# Mutating a nanobody against an archaeal HEPN protein

The target was a HEPN domain-containing protein from Archaea, possibly a single domain of it. The site spanned helices, a strand and nearby loop residues.

Target sequence: MNEYLLEAREELKRLEHIIYVSLKYSRTVDILINALNRLVSVFDLIIEAFLEQAKEQSRLDALPKSPALRATRVMELYPDDAELQKYMTFYGFLKMVLKLPQLKREEYRRHVTLIVELDHCTAEIDIDNLVNCERFAKDFFTYAWKTIVGLPEED

Starting nanobody: QVQLVESGGGLVQAGGSLRLSCAASGYISDLSAMGWFRQAPGKEREGVAAMGLDNGIALYADSVKGRFTISRDKGKNTVYLQMDSLKPEDTATYYCAASRGGIHFDDFDHWGQGTQVTVSS

Structure prediction before any mutation:
Amino acid sequence: MNEYLLEAREELKRLEHIIYVSLKYSRTVDILINALNRLVSVFDLIIEAFLEQAKEQSRLDALPKSPALRATRVMELYPDDAELQKYMTFYGFLKMVLKLPQLKREEYRRHVTLIVELDHCTAEIDIDNLVNCERFAKDFFTYAWKTIVGLPEED
Amino acid sequence: QVQLVESGGGLVQAGGSLRLSCAASGYISDLSAMGWFRQAPGKEREGVAAMGLDNGIALYADSVKGRFTISRDKGKNTVYLQMDSLKPEDTATYYCAASRGGIHFDDFDHWGQGTQVTVSS
Repeated sequence: MNEYLLEAREELKRLEHIIYVSLKYSRTVDILINALNRLVSVFDLIIEAFLEQAKEQSRLDALPKSPALRATRVMELYPDDAELQKYMTFYGFLKMVLKLPQLKREEYRRHVTLIVELDHCTAEIDIDNLVNCERFAKDFFTYAWKTIVGLPEED
Repeated sequence: QVQLVESGGGLVQAGGSLRLSCAASGYISDLSAMGWFRQAPGKEREGVAAMGLDNGIALYADSVKGRFTISRDKGKNTVYLQMDSLKPEDTATYYCAASRGGIHFDDFDHWGQGTQVTVSS
């Protein structure tokens, strides 16, 4: 069994707790950032799951040492996979916004917003965005499970 | 094979508001983002706002931040640009755009025909 997929499933449960429990009691930008970091962790683990499968298939000798190199290698191993491209593009965006200057808007309210300053533009992330991001991460997990483990006929 | 159809352009007084809409059709299942660009006479086309279709994360050019809002219709591939506090320098042809890559303005590679927005002083 691919241990990285099992860990990714547990990280998804922790992400769900942040979104549906922690944000219910405290609507702060720090908690939005915590959820985004958990999202990155989910993606990191799924990427490692793909690479572990490739290593078991002798398509890869060793795991790359950094998360960025691991994401690049996954795309090289699956060059025609448009769905995987979408997940990796989103992963890259997540990593970027977490490293850039951040501002906050409307803390403690329903519309709490993380504002991230990009070059010549800004990104806005709120609770509704995080709910959608969680759904997208679950879709990626399901895609990875199907690809690595195989289609469960009853799951 | 994606088709983007803009509407809502027109003439408006400075300080006024206007709402643009864009409907996407055709091969839309692999679109990752939709957004708005503009081009004034004698200037290069520039990004205005973008939204991730899967996540709803919005991106705004600094020149329109706080004045423009991008949104989408949840059941359809339609995005809107609410433009408030309009200035004469907002006068441009506004293009709907789509991306199969990312949300960054450099990732957009599909364009609509454009709709004219004119802000009189």

Numbering is sequential along each chain, not an antibody scheme. All structures and binding effects were computed, and none was measured experimentally.

The nanobody initially engaged the target through CDR2, the adjoining framework and CDR3. Each step was compared with the parent, the best design up to that point.

## A58V/I103Y

In the binder, CDR2's A58 hydrogen-bonded backbone to backbone with target E124, and CDR3's I103 rested against target F93. The modelled interaction got stronger, making this the parent. V58 kept the bond and added packing on E124, while Y103 covered target T89, F90 and F93. The larger side chains probably buried more surface, though neither was tested alone.

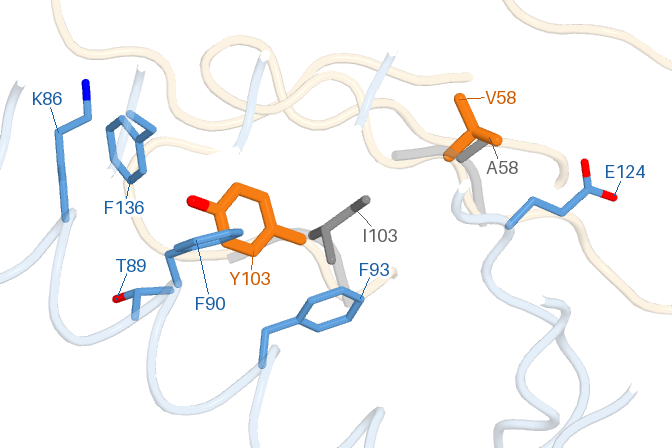
A58V/I103Y near target T89, F90, F93 and E124, with old side chains gray, new ones orange and target residues blue. Only one of the repeated predictions is pictured each time, with dashes for its possible hydrogen bonds; the text counts only contacts that most of the models share.

## S29E

Binder S29, in CDR1, only grazed target K86. The prediction hardly moved, and the parent stayed. Glutamate also just brushed the lysine, apparently too distant for a useful charge pair.

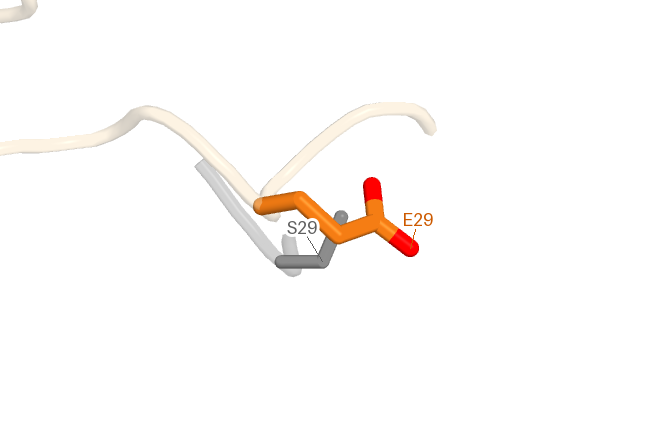
S29E, with no target residue close enough to draw.

## D54K

CDR2's D54 formed a salt bridge with target K86 and lay against target F136. The mutant came out behind in the prediction and was dropped. Lysine still touched F136 but lost the bridge, and its positive charge may have repelled K86.

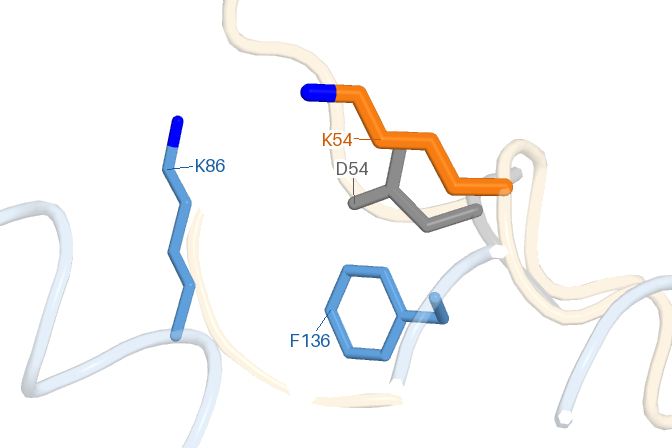
D54K beside target K86 and F136.

## N55Q

Binder N55, in CDR2, contacted target F90 and C133. This step brought a predicted gain and became the parent. Q55 retained both contacts and added hydrogen bonds, involving backbone atoms, with target N129 and N132. The extra methylene plausibly let the residue settle better against that helix.

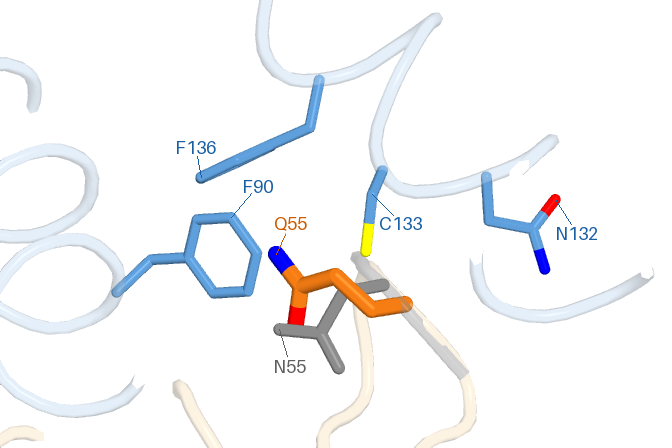
N55Q with target F90, N132, C133 and F136.

## S32G/I57L

CDR1's S32 skimmed target K86 and T89, while CDR2's I57 sat against target F93, I125 and N129. The pair was expected to be a much weaker binder and was discarded. L57 traded I125 for target F90 and C133, and binder Q55 lost its hydrogen bonds. Leucine's different branching may have shifted the loop, or glycine may have loosened CDR1.

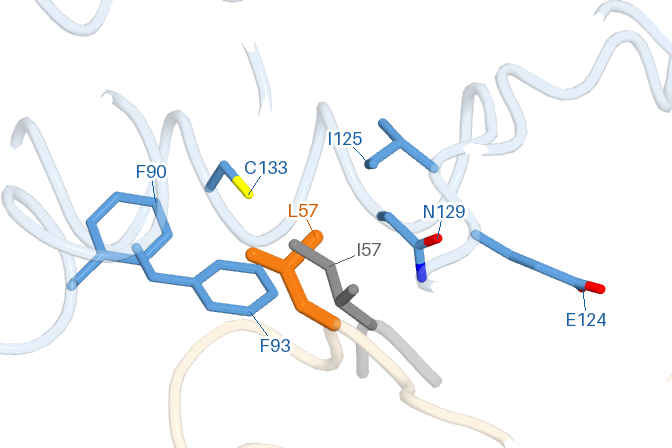
I57L among target F90, F93, I125, N129 and C133.

## G52L

CDR2's G52 had no lasting contact with the target. With leucine, the design came out ahead in the prediction and became the parent. L52 packed against target F90 and F93, and binder I57 also reached F90. Filling space beside these aromatic rings seemingly outweighed the loss of binder D54's salt bridge.

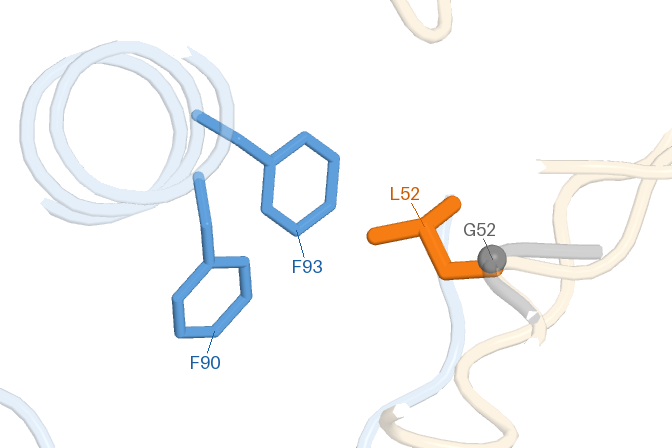
G52L facing target F90 and F93.

## L59D

Binder L59, in CDR2, nestled against target L118 and A123. The predicted loss was large, so the parent stood. No reliable pose emerged, leaving the new contacts unknown, but burying a carboxylate in this hydrophobic patch would probably be costly.

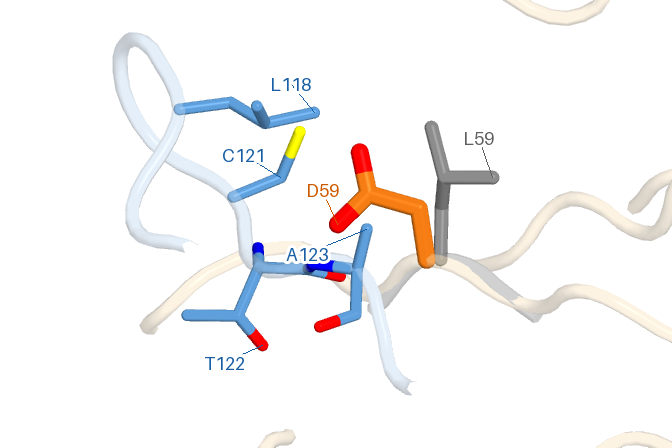
L59D laid onto the parent's pose, near target L118, C121, T122 and A123.

## L52P/G101A

Binder L52 lay on target F90 and F93, and CDR3's G101 scarcely reached target T89. The modelled interaction got far weaker, and the pair was rejected. P52 made no steady contact, binder Q55 lost its hydrogen bonds, and A101 remained peripheral. Proline may have distorted CDR2, although its effect was not isolated.

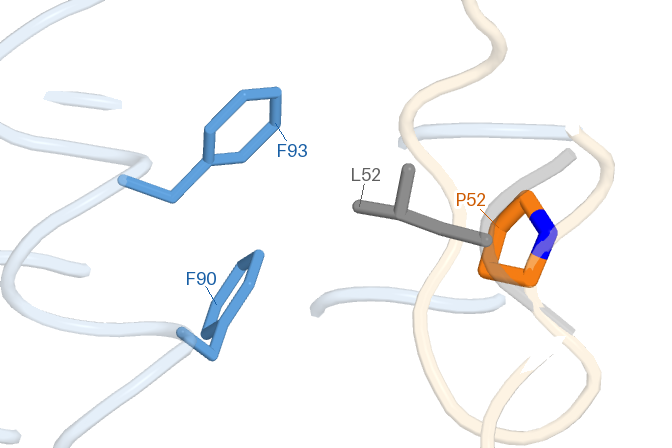
L52P beside target F90 and F93.

## G101L

Binder G101, at the fringe of target T89, was next changed alone. Predicted binding was about the same, and the parent remained. L101 touched target Q85 and K86, and binder D54 regained its salt bridge. Leucine may have gained little against such polar neighbours.

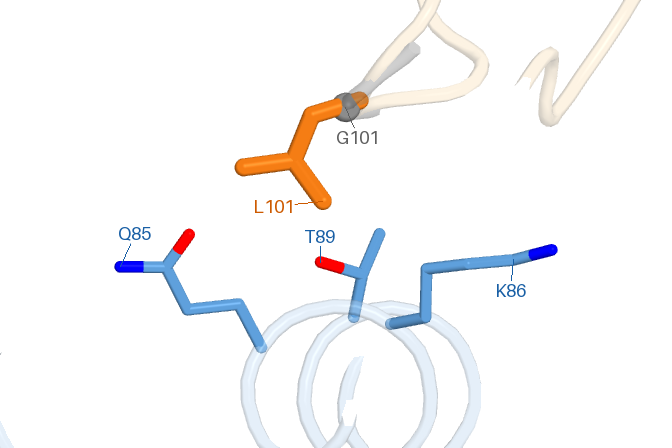
G101L near target Q85, K86 and T89.

## L59N

Binder L59, against target L118 and A123, now became a neutral amide. The variant fell far behind in the prediction and was set aside. N59 kept only A123, while binder I57 and Y103 lost target F90. Together with L59D, this suggested that the position needed hydrophobic bulk, and that avoiding charge was not enough.

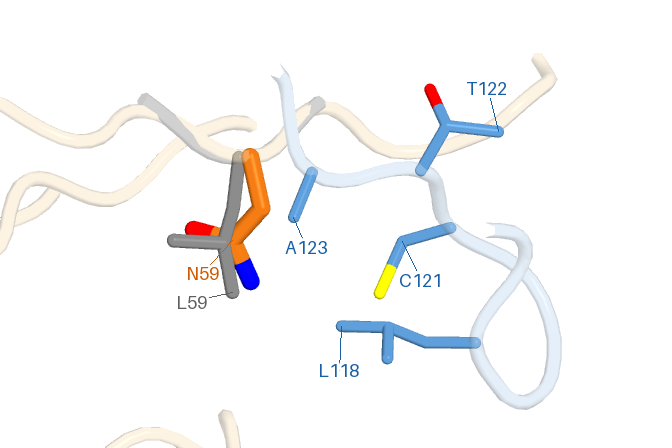
N59 replacing binder L59, near target L118, C121, T122 and A123.

## Q55D

Binder Q55 packed on target F90 and C133 and hydrogen-bonded with target N129 and N132. A large predicted loss left the parent in place. D55 kept the bonds, but it and binder L52 and I57 all lost F90. A short, charged side chain probably suited that aromatic surface poorly, and the return of binder D54's salt bridge did not compensate.

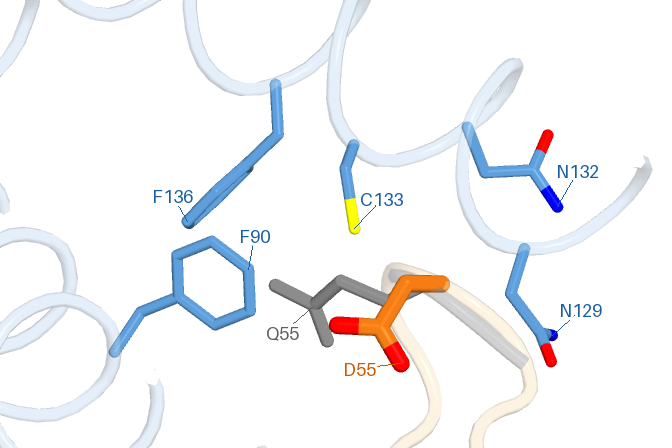
Q55D with target F90, N129, N132, C133 and F136.

## L52I/Y103L

Binder L52 and Y103 both contacted target F90 and F93, with Y103 also on target T89. The pair drew level in the prediction and was not adopted. I52 held only F93, whereas L103 kept all of tyrosine's partners. Hydrophobic coverage apparently mattered more than an aromatic ring at 103.

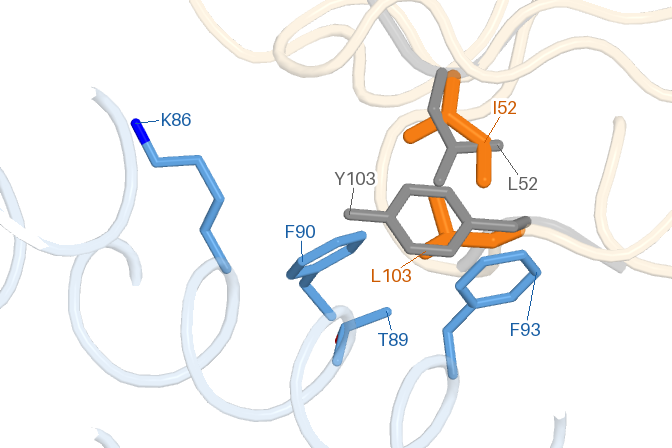
L52I/Y103L near target T89, F90 and F93.

## V58R

Binder V58 packed on target E124 and paired with its backbone. The modelled interaction was essentially unchanged, so valine stayed. R58 kept the backbone bond and swapped the packing for a salt bridge with target D126, perhaps an even trade.

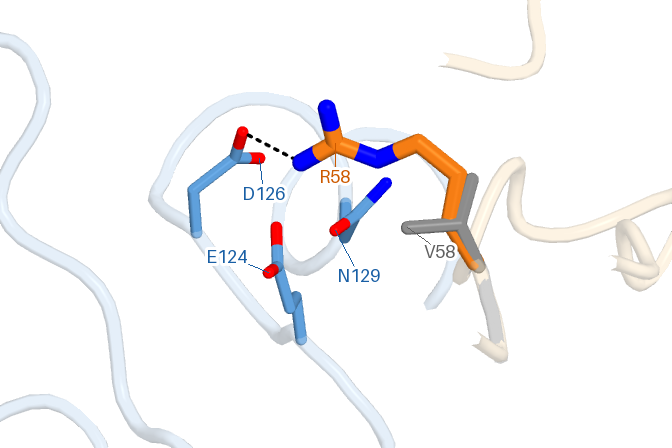
V58R beside target E124, D126 and N129.

## D54S

In this parent, binder D54 touched only target F136. Serine brought neither predicted gain nor loss and was not retained. It kept that contact, suggesting the negative charge had become dispensable.

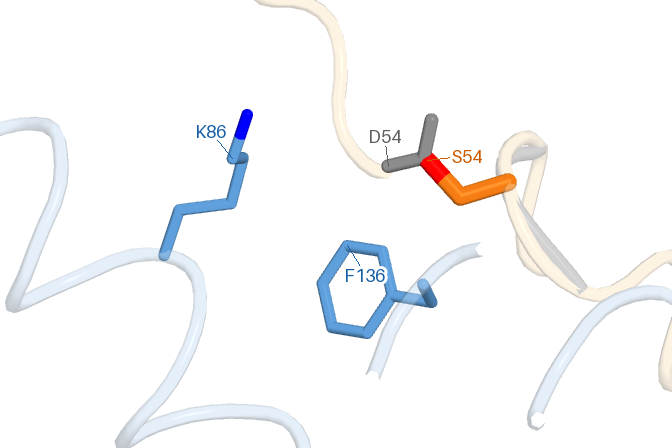
D54S near target K86 and F136.

## G56L/I57L

CDR2's G56 made a backbone hydrogen bond with target N129, and binder I57 contacted target F90, F93, I125 and N129. The result was expected to be a weaker binder and was dropped. L56 lost the bond and spread over target F90, N132, C133 and F136, while binder Q55 lost its packing. L57 kept only F93 and I125. Crowding at 56 was a plausible cause, though I57L may have contributed.

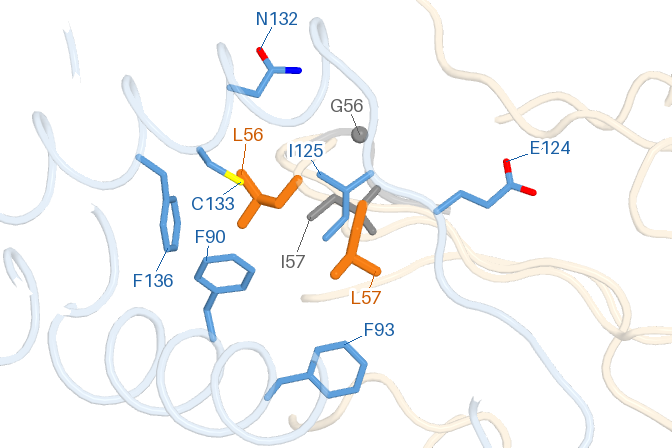
G56L/I57L among target F90, F93, I125, N132, C133 and F136.

## D54N

Binder D54, against target F136, was replaced by its amide counterpart. The prediction showed no real difference, and the parent held. N54 still touched F136, again implying that the charge was optional here.

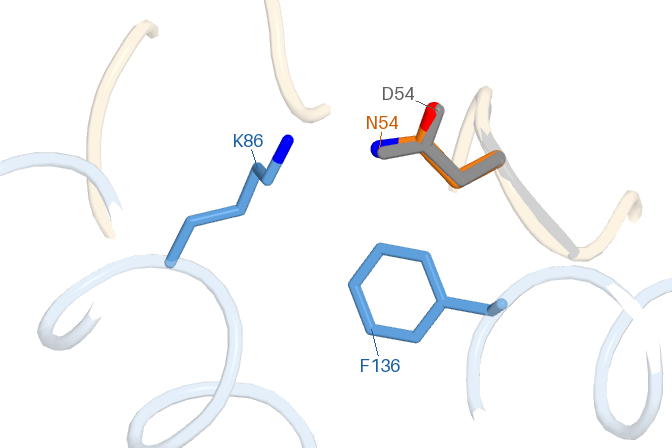
D54N next to target K86 and F136.

## G56D/Y103Q

Binder G56 bonded through its backbone to target N129, and binder Y103 covered target T89, F90 and F93. The modelled interaction got weaker, so neither mutation was kept. D56 preserved the bond, but Q103 had no stable contact. Lost hydrophobic coverage was a likely reason, although a cost from replacing glycine could not be excluded.

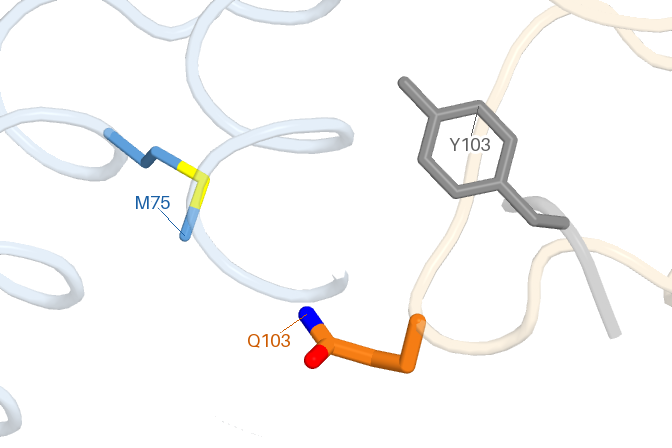
Y103Q near target M75, with the parent laid onto the new pose.

## The resulting design

The best design carried G52L/N55Q/A58V/I103Y. It came out far ahead of the start in the prediction, with a confidently modelled interface.

Final sequence: QVQLVESGGGLVQAGGSLRLSCAASGYISDLSAMGWFRQAPGKEREGVAAMLLDQGIVLYADSVKGRFTISRDKGKNTVYLQMDSLKPEDTATYYCAASRGGYHFDDFDHWGQGTQVTVSS

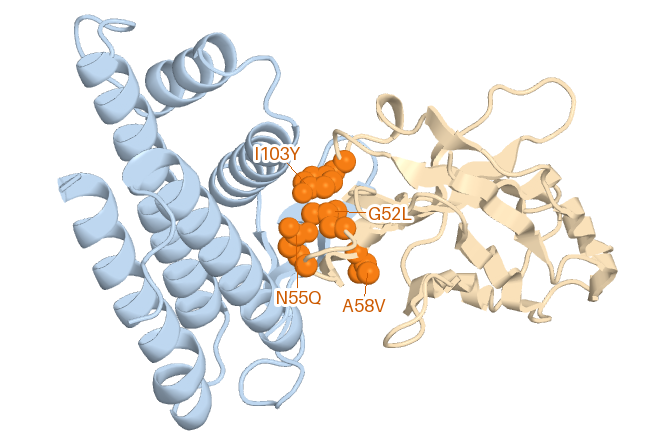
The final complex, with the target pale blue, the binder pale orange and the changed side chains as orange spheres.

## What this target wants from a binder

The predictions favored hydrophobic coverage of target F90 and F93 by binder L52, I57 and a tyrosine or leucine at 103. They also favored leucine at binder 59 against target L118 and A123, and glutamine at binder 55, combining packing with hydrogen bonds to target N129 and N132.

Binder V58, Y60 and D62 made backbone bonds with target E124, T122 and H120, supported by packing from binder K65 and F105. Of these binder positions, only 58 was varied, and it accepted arginine. Binder 29 and 101 also tolerated change, as did 54 with small neutral replacements.

The predictions argued against polar residues at binder 59, aspartate at 55 and lysine at 54. Proline at 52, glutamine at 103 and replacements of G56 or I57 also looked unfavorable, but were tried only in pairs. Added salt bridges brought no clear predicted benefit, and designs fared best when the hydrophobic contacts and CDR2 hydrogen bonds held together.